# Nanobody design against the HK97 gp10 family phage protein from Streptomycetaceae

The target is an HK97 gp10 family phage protein, and the sequence used here may be one domain of it. The binder is a nanobody (VHH) of 123 residues, numbered straight along its chain. Every structure and every effect on binding described on this page was computed, and none has been measured at the bench.

Target sequence: MSVVIVGLQELVASFEQAPVRLRVFAAKSVEVTARRVRDEARQRISGHRYLPRYPQSITYDVKPTATGVEAEIGPDKDRPQGPLGNIVEFGTSKNAPLPHLGPALDAAEPDAEHGITIAVQDALL

Starting nanobody: QVQLQESGGGLVQAGGSLRLSCAASGQTFGIDQMGWFRQAPGKEREFVALIRRGGIIKYYADSVQGRFTISRDNAETTVYLQMNSLKPEDTAVYYCAALGRGRPLRPEGVSYWGQGTQVTVSS

Predicted structure:
């Protein structure tokens, strides 16, 4: 597993036709969360001797969906050491895990859920 | 104490779509994550997709990213896997799984399994 999705999946029946204010606020709220998760994950995995370039492989992309907006967060396989992500996070029979994406999400999840909810409520007023 | 029941499997041509469902019953208190694993003949059971309680956070295996979408109903007792652009290599028994947070996304981390539903993708 090398991709984590954070987002609002069933925000409206048609996100493309939603009010501009709602679309902008929802997308920004998801991006702020994704950036925080990326940065926390990078920090958690920084400083490991054999993974000097892996932290910077962790990126995010924000994209609209039919009914909302999401961000994909995780190591980018096109960046140095990015393909190691699943092995780093979860380990193997020969290597202990070095969790970083999971704990970053756990730490961010309560604030993300609350912040996204507030952003949606503000956009509808 | 938790029973998981899959449905929606079947035979489909390559490029086709299927939607799997998994209904959870019993004492679902404390189930923070639900999702899907799959097992092809002669291979190890592997992670496919997972969704956390609240629906905001999803995980996908690289092999299915962009083609499969996991979702859940508002009551959080049923989880769905929408499988698009199916390939012959997606042929497997798909198992619904329930697990707590921080558990590895490997078979050893799963607390409850469904009985499995067969998905066969013909070329």
């Amino acid at each position: 597993m090398s991709v984590v999705i954070v987002g609002l999946q069933e925000l409206v029946a048609s996100f493309e036709q939603a009010p501009v204010r709602l679309r902008v606020f929802a997308a920004k709220s998801v991006e702020v969360t994704a950036r925080r998760v990326r940065d926390e994950a990078r920090q958690r995995i920084s400083g490991h001797r054999y993974l000097p370039r892996y932290p910077q492989s962790i990126t995010y992309d924000v994209k609209p969906t039919a009914t909302g907006v999401e961000a994909e967060i995780g190591p980018d396989k096109d960046r140095p050491q990015g393909p190691l992500g699943n092995i780093v996070e979860f380990g193997t029979s020969k290597n202990a895990p070095l969790p970083h994406l999971g704990p970053a999400l756990d730490a961010a999840e309560p604030d993300a859920e609350h912040g996204i909810t507030i952003a949606v409520q503000d956009a509808l007023l | 104490q938790v029973q998981l029941q899959e449905s929606g499997g079947g035979l489909v041509q390559a490029g086709g779509s299927l939607r799997l469902s998994c209904a959870a019953s019993g004492q679902t208190f404390g189930i923070d994550q639900m999702g899907w694993f799959r097992q092809a003949p002669g291979k190890e059971r592997e992670f496919v997709a997972l969704i956390r309680r609240g629906g905001i956070i999803k995980y996908y295996a690289d092999s299915v990213q962009g083609r499969f979408t996991i979702s859940r109903d508002n009551a959080e007792t049923t989880v769905y896997l929408q499988m698009n652009s199916l390939k012959p290599e997606d042929t497997a028994v798909y198992y619904c799984a329930a697990l707590g947070r921080g558990r590895p996304l490997r078979p050893e981390g799963v607390s409850y399994w469904g009985q499995g539903t067969q998905v066969t993708v013909s070329s």

The starting design has no settled predicted position on the target, so its contacts can't be described with any trust. Its second and third binding loops, CDR2 (around residues 52–59) and CDR3 (from about residue 99), hold most of the positions changed below. Each step tests one or two substitutions on the parent sequence, meaning the best design so far.

## 1. I57T

I57T, in CDR2, is predicted to weaken binding, so I57 stays. Isoleucine is a greasy, branched side chain, while threonine is smaller and carries a polar hydroxyl. Neither version has a reliable pose, so no contact can explain the drop. Lost greasy surface is a possible cause.

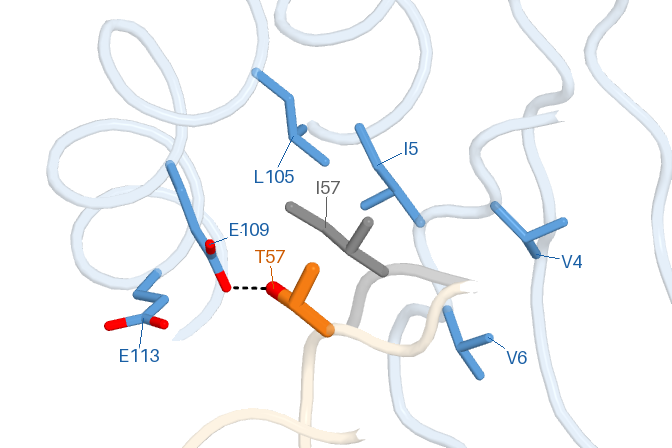
Close-up of I57T, with the old side chain in gray, the new one in orange and target residues V4, I5, V6, L105, E109 and E113 in blue. Here and below, any dashes link polar atoms that lie close in one sampled model; the text counts only contacts that most of the models share.

## 2. G55N

G55N, also in CDR2, leaves predicted binding about where it was, and the parent sequence stands. Asparagine gives this bare glycine position a polar side chain. With no dependable pose before or after, the model doesn't show whether that side chain meets the target at all.

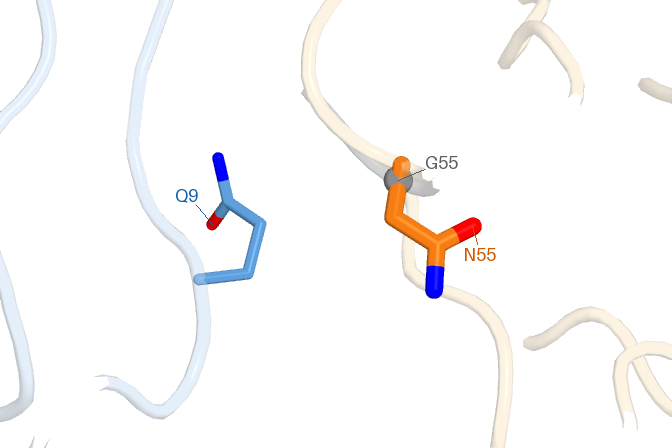
Close-up of G55N, with target residue Q9.

## 3. I57V + Y59F

I57V and Y59F together make no real difference to predicted binding, and neither is kept. Both are mild changes: valine is a slightly smaller greasy side chain, and phenylalanine is tyrosine without its hydroxyl. The pose remains unsettled, and a small gain from one could be hiding a small loss from the other.

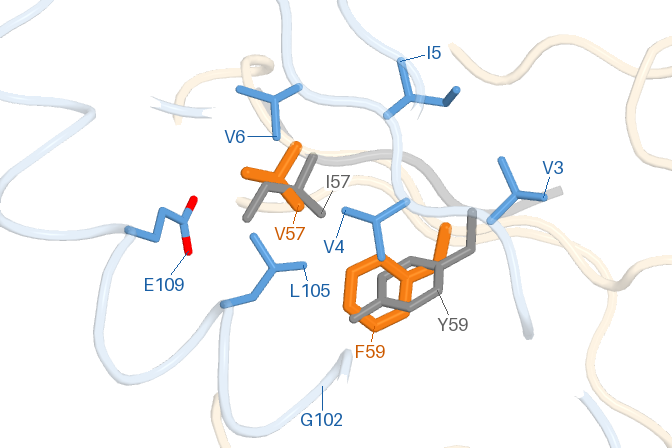
Close-up of I57V and Y59F, with target residues V3, V4, I5, V6, G102, L105 and E109.

## 4. I56R + I57L

With I56R and I57L made together, predicted binding is again roughly level, so the parent sequence is unchanged. The first swaps a greasy side chain for a long, positively charged one. The second keeps position 57 greasy but changes its shape. No trustworthy contacts appear, and the pair can't be separated here.

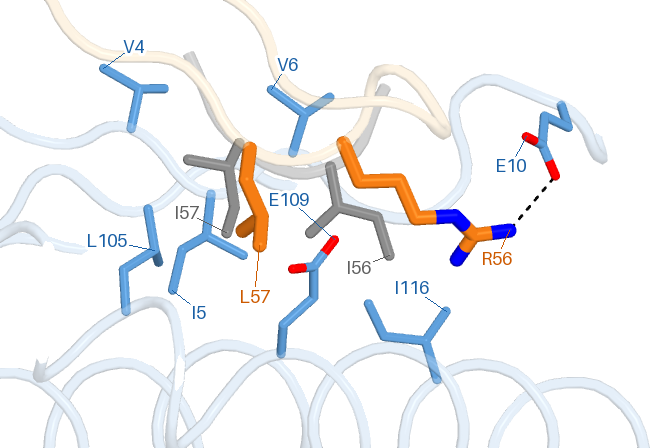
Close-up of I56R and I57L, with target residues V4, I5, V6, E10, L105, E109 and I116.

## 5. I57S

I57S is predicted to bind worse than the parent sequence, and is dropped. Serine is small and polar, much like the threonine of step 1, and it has the same predicted direction. The pose is still uncertain, but the two results together suggest that position 57 favors a greasy side chain.

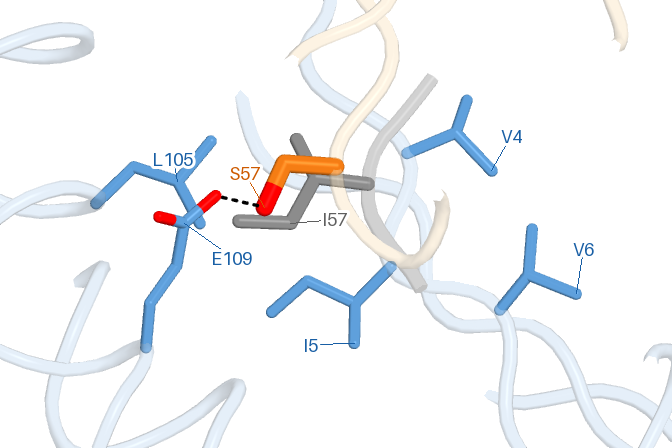
Close-up of I57S, with target residues V4, I5, V6, L105 and E109.

## 6. L105P

L105P, in CDR3, is predicted to strengthen binding and joins the parent sequence. The model now places P105 against the target's F90. What L105 touched before is unknown, since the earlier pose wasn't reliable. Proline's compact, nonpolar ring probably suits the aromatic face of F90.

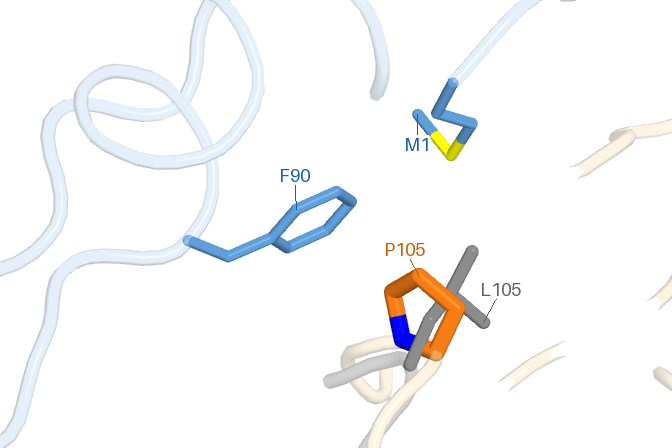
Close-up of L105P, with target residues M1 and F90.

## 7. K58E + P104L

K58E in CDR2 and P104L in CDR3, tried together, are predicted to weaken binding greatly, and both are rejected. In the parent sequence, K58 pairs backbone to backbone with the target's V4 and rests on V6, while P104 lies against F90. The double variant has no dependable pose. K58E reverses a charge and P104L replaces a ring with a flexible chain, but nothing here says which does the damage.

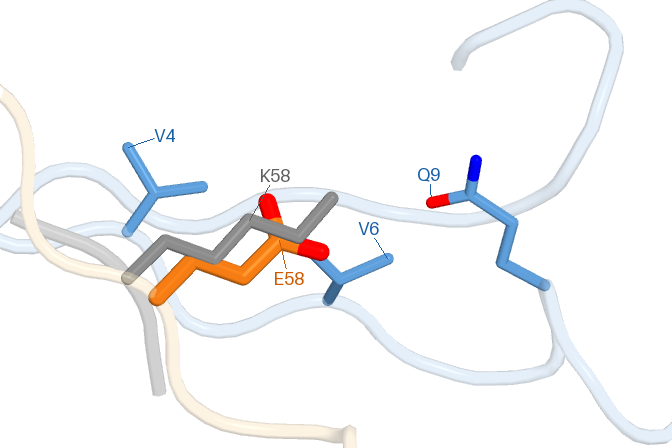
Close-up of K58E, with target residues V4, V6 and Q9.

## 8. I57H + P105R

I57H and P105R together are predicted to bind far worse, so I57 and P105 remain. In the parent sequence, I57 sits against the target's L105 and E109, and the binder's P105 against F90. Both substitutions put a more polar side chain where a greasy one had been in contact, which may be why the predicted pose falls apart. The share due to each is unknown.

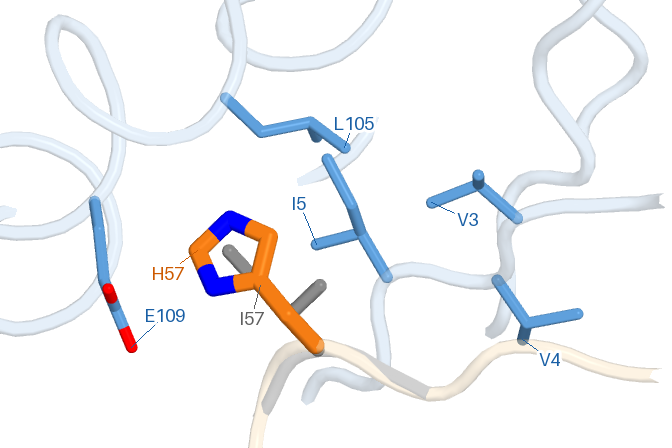
Close-up of I57H, laid onto the earlier design's pose, with target residues V3, V4, I5, L105 and E109.

## 9. K58Y

K58Y is predicted to bind better, and Y58 is carried forward. Where K58 paired through its backbone with the target's V4 and lay on V6, Y58 pairs with I5, covers I5, G7 and Q9, and forms a hydrogen bond to E70. Nearby, the backbone pairing of I56 moves from V6 to G7, Y59 shifts from V3 to V4, and Y60 reaches I5. A backbone hydrogen bond from G55 to Q9 is lost. Tyrosine's broad ring and polar hydroxyl plausibly suit this mix of greasy and polar neighbors.

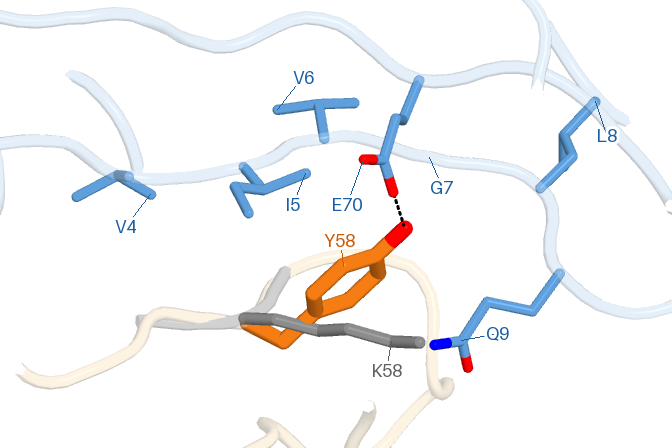
Close-up of K58Y, with target residues V4, I5, V6, G7, L8, Q9 and E70.

## 10. I57L

I57L, now tested alone, is predicted to strengthen binding and is kept. I57 touched the target's L105 and E109; L57 keeps both and adds V6. Y59 also gains contact with L105. In CDR3 the picture is mixed: R101 swaps a salt bridge with D106 for a hydrogen bond to that residue's backbone, P104 leaves F90, and R106 loses a hydrogen bond to the backbone of G91. The extra greasy contact with V6 is the likeliest source of the gain.

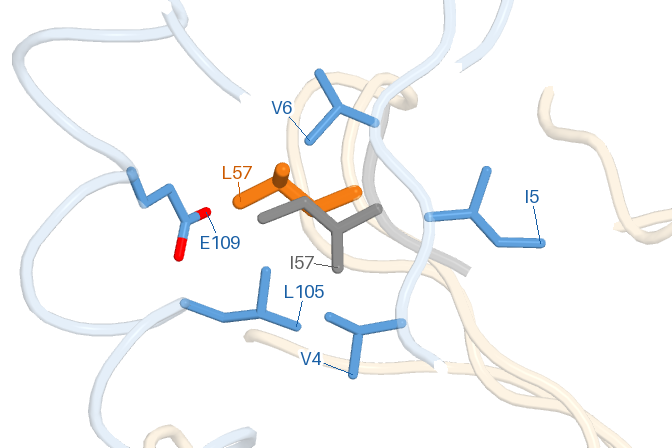
Close-up of I57L, with target residues V4, I5, V6, L105 and E109.

## 11. L57D

L57D is predicted to weaken binding severely, and L57 stays. The leucine lies against V6, L105 and E109 of the target, whereas the aspartate variant has no reliable pose. A negative charge is probably unwelcome beside two greasy residues and the like-charged E109.

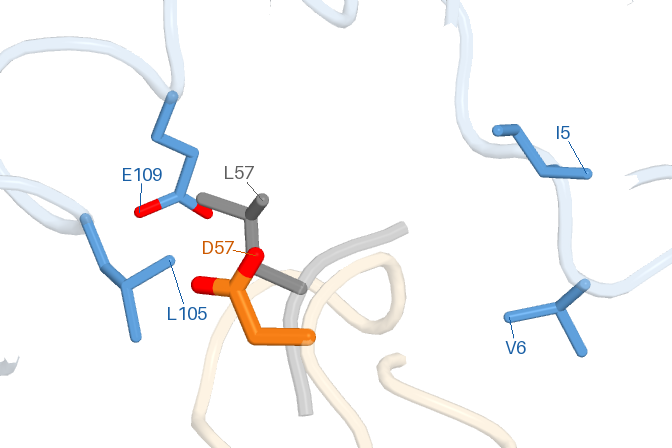
Close-up of L57D, with target residues I5, V6, L105 and E109.

## 12. Y59H

Y59H, at the end of CDR2, is predicted to bind far worse and is discarded. Y59 rests on the target's M1, V4 and L105, and with histidine the pose is no longer settled. Histidine's ring is smaller and more polar, so it probably covers these greasy residues less well.

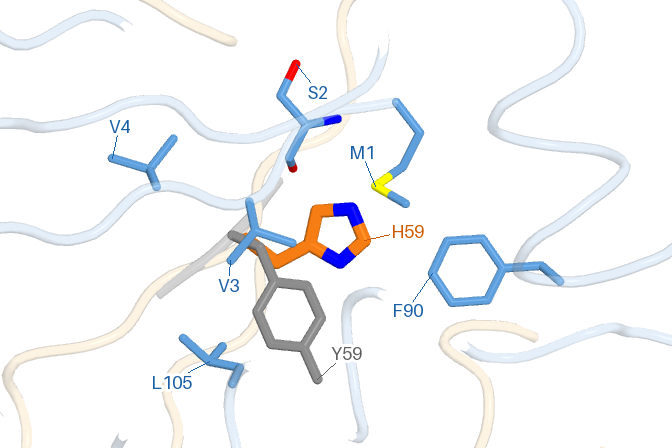
Close-up of Y59H, with target residues M1, S2, V3, V4, F90 and L105.

## 13. R106K

R106K, in CDR3, is about neutral for predicted binding, and R106 is retained. The arginine side chain makes a hydrogen bond to the backbone of the target's F90, while K106 has only a marginal contact there. R101 also stops resting on D106. Since the charge is kept and binding is predicted to hold level, that hydrogen bond seems to contribute little.

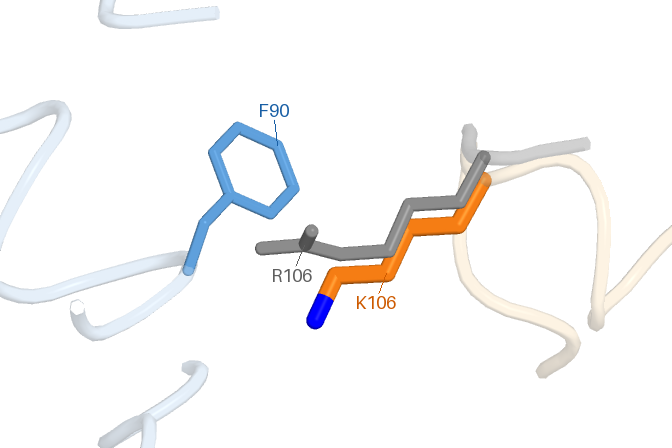
Close-up of R106K, with target residue F90.

## 14. D32Y

D32Y, in CDR1, is predicted to weaken binding by a wide margin, so D32 stays. D32 has no steady contact with the target, and the tyrosine variant has no trustworthy pose. The contacts therefore don't explain the loss.

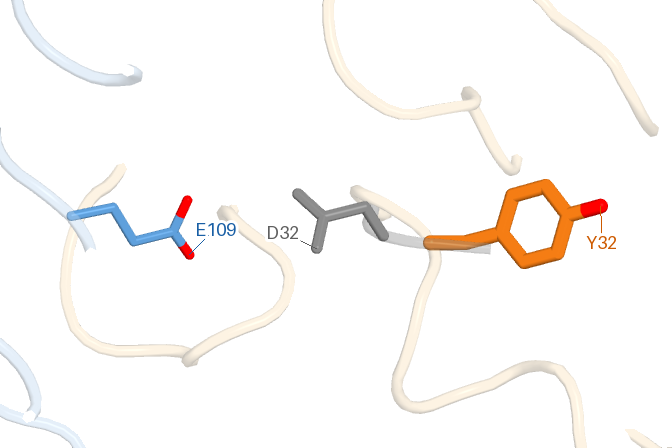
Close-up of D32Y, with target residue E109.

## 15. G54S + I56L

G54S and I56L, made together in CDR2, are predicted to bind better, and both enter the parent sequence. G54 had only a marginal contact with the target's E113, which S54 now meets properly. L56 keeps the backbone pairing with G7 and the contact with E113 but gives up A112. R52 gains contact with E109, while R101 loses its salt bridge with E109 and Q65 its hydrogen bond to E72. Serine's added side chain may help, but the gain can't be assigned to either substitution.

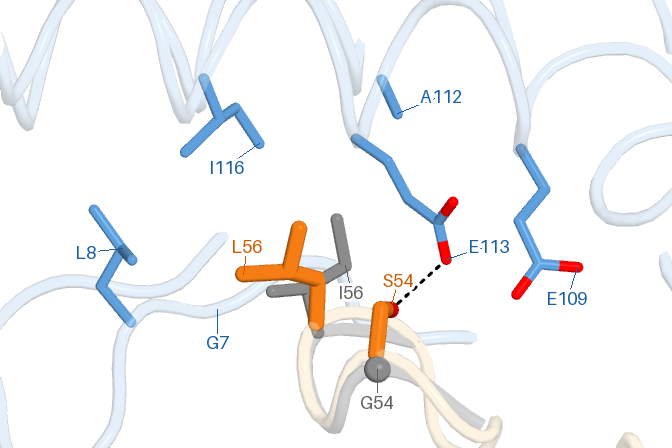
Close-up of G54S and I56L, with target residues G7, L8, E109, A112, E113 and I116.

## 16. R101N

R101N, in CDR3, is predicted to bind far worse, and R101 is kept. The arginine lies on the target's D106 and its side chain forms a hydrogen bond to that residue's backbone. N101 has no steady contact, probably because asparagine is shorter and uncharged. A new hydrogen bond from D62 to N86 doesn't make up for this in the prediction.

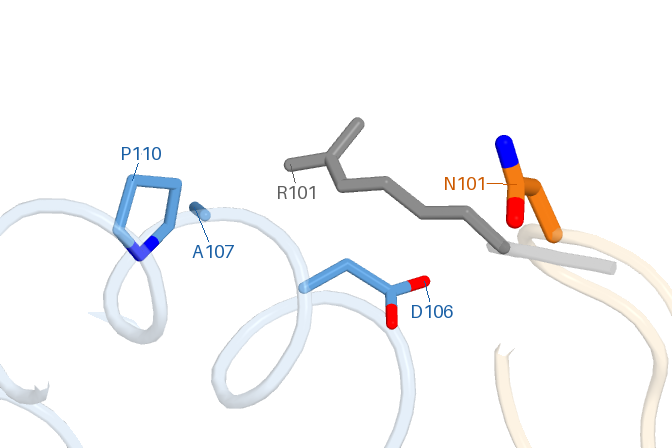
Close-up of R101N, with target residues D106, A107 and P110.

## 17. Y58P

Y58P is predicted to weaken binding drastically, and Y58 stays. The tyrosine pairs through its backbone with the target's I5, covers I5, G7 and Q9, and forms a hydrogen bond to E70. With proline the pose is lost. Proline is generally a poor fit for a backbone-paired strand, and it also lacks tyrosine's aromatic ring and hydroxyl.

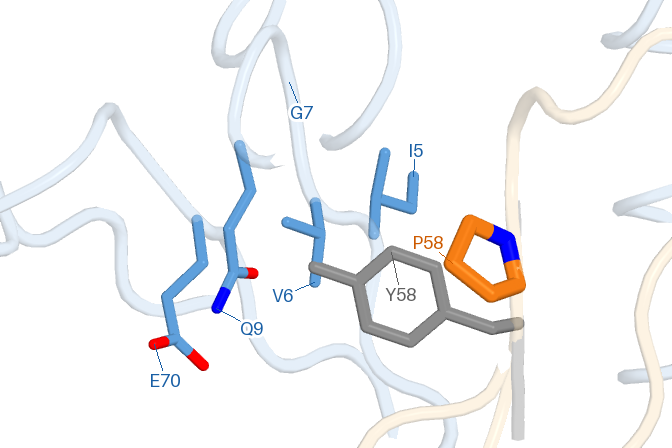
Close-up of Y58P, with target residues I5, V6, G7, Q9 and E70.

## The best design

The overall best is the parent sequence after step 15, carrying G54S, I56L, I57L, K58Y and L105P. It is predicted to bind far better than the starting design, in a pose the model now holds with confidence.

Final nanobody: QVQLQESGGGLVQAGGSLRLSCAASGQTFGIDQMGWFRQAPGKEREFVALIRRSGLLYYYADSVQGRFTISRDNAETTVYLQMNSLKPEDTAVYYCAALGRGRPPRPEGVSYWGQGTQVTVSS

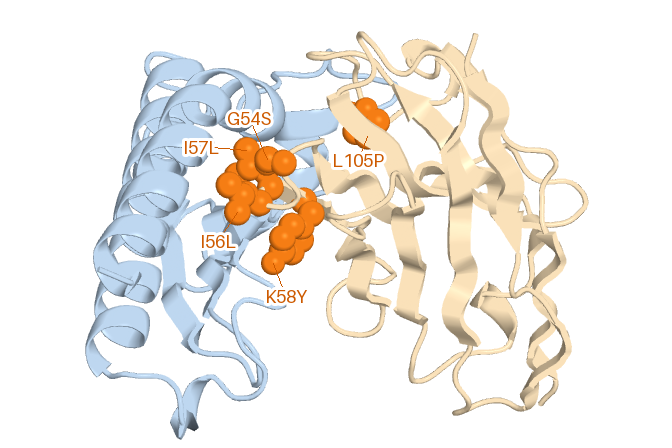
The whole final complex, with the target in pale blue, the binder in pale orange and the side chains that differ from the start as orange spheres.

## What this target wants from a binder

The predictions favor a CDR2 that pairs with the target's V4–Q9 strand and also reaches the helix residues L105, E109 and E113. Position 57 wants a greasy side chain, with leucine ahead of isoleucine. Threonine, serine and aspartate are all predicted to be worse there, and histidine failed alongside P105R. Position 58 favors tyrosine over lysine. Proline is strongly disfavored, and glutamate is suspect, though it was tried only with P104L.

Position 59 favors a large aromatic ring over histidine. Phenylalanine may serve, but it was tested only with I57V and before the pose had settled. S54 and L56 are favored as a pair, with their separate worth unknown.

In CDR3, R101 should stay long and positively charged to reach D106, while position 106 accepts arginine or lysine. P105 is favored against F90; arginine there was tried only with I57H. Around these, R52 forms salt bridges with D106 and E109, and D62 forms hydrogen bonds with S2, so both are sensible to keep, though neither was varied. D32 is also best left alone, for reasons the contacts don't reveal.

Above all, the predictions advise against putting polar or acidic side chains into the greasy patch around V6 and L105, and against breaking the backbone pairing along the target's strand.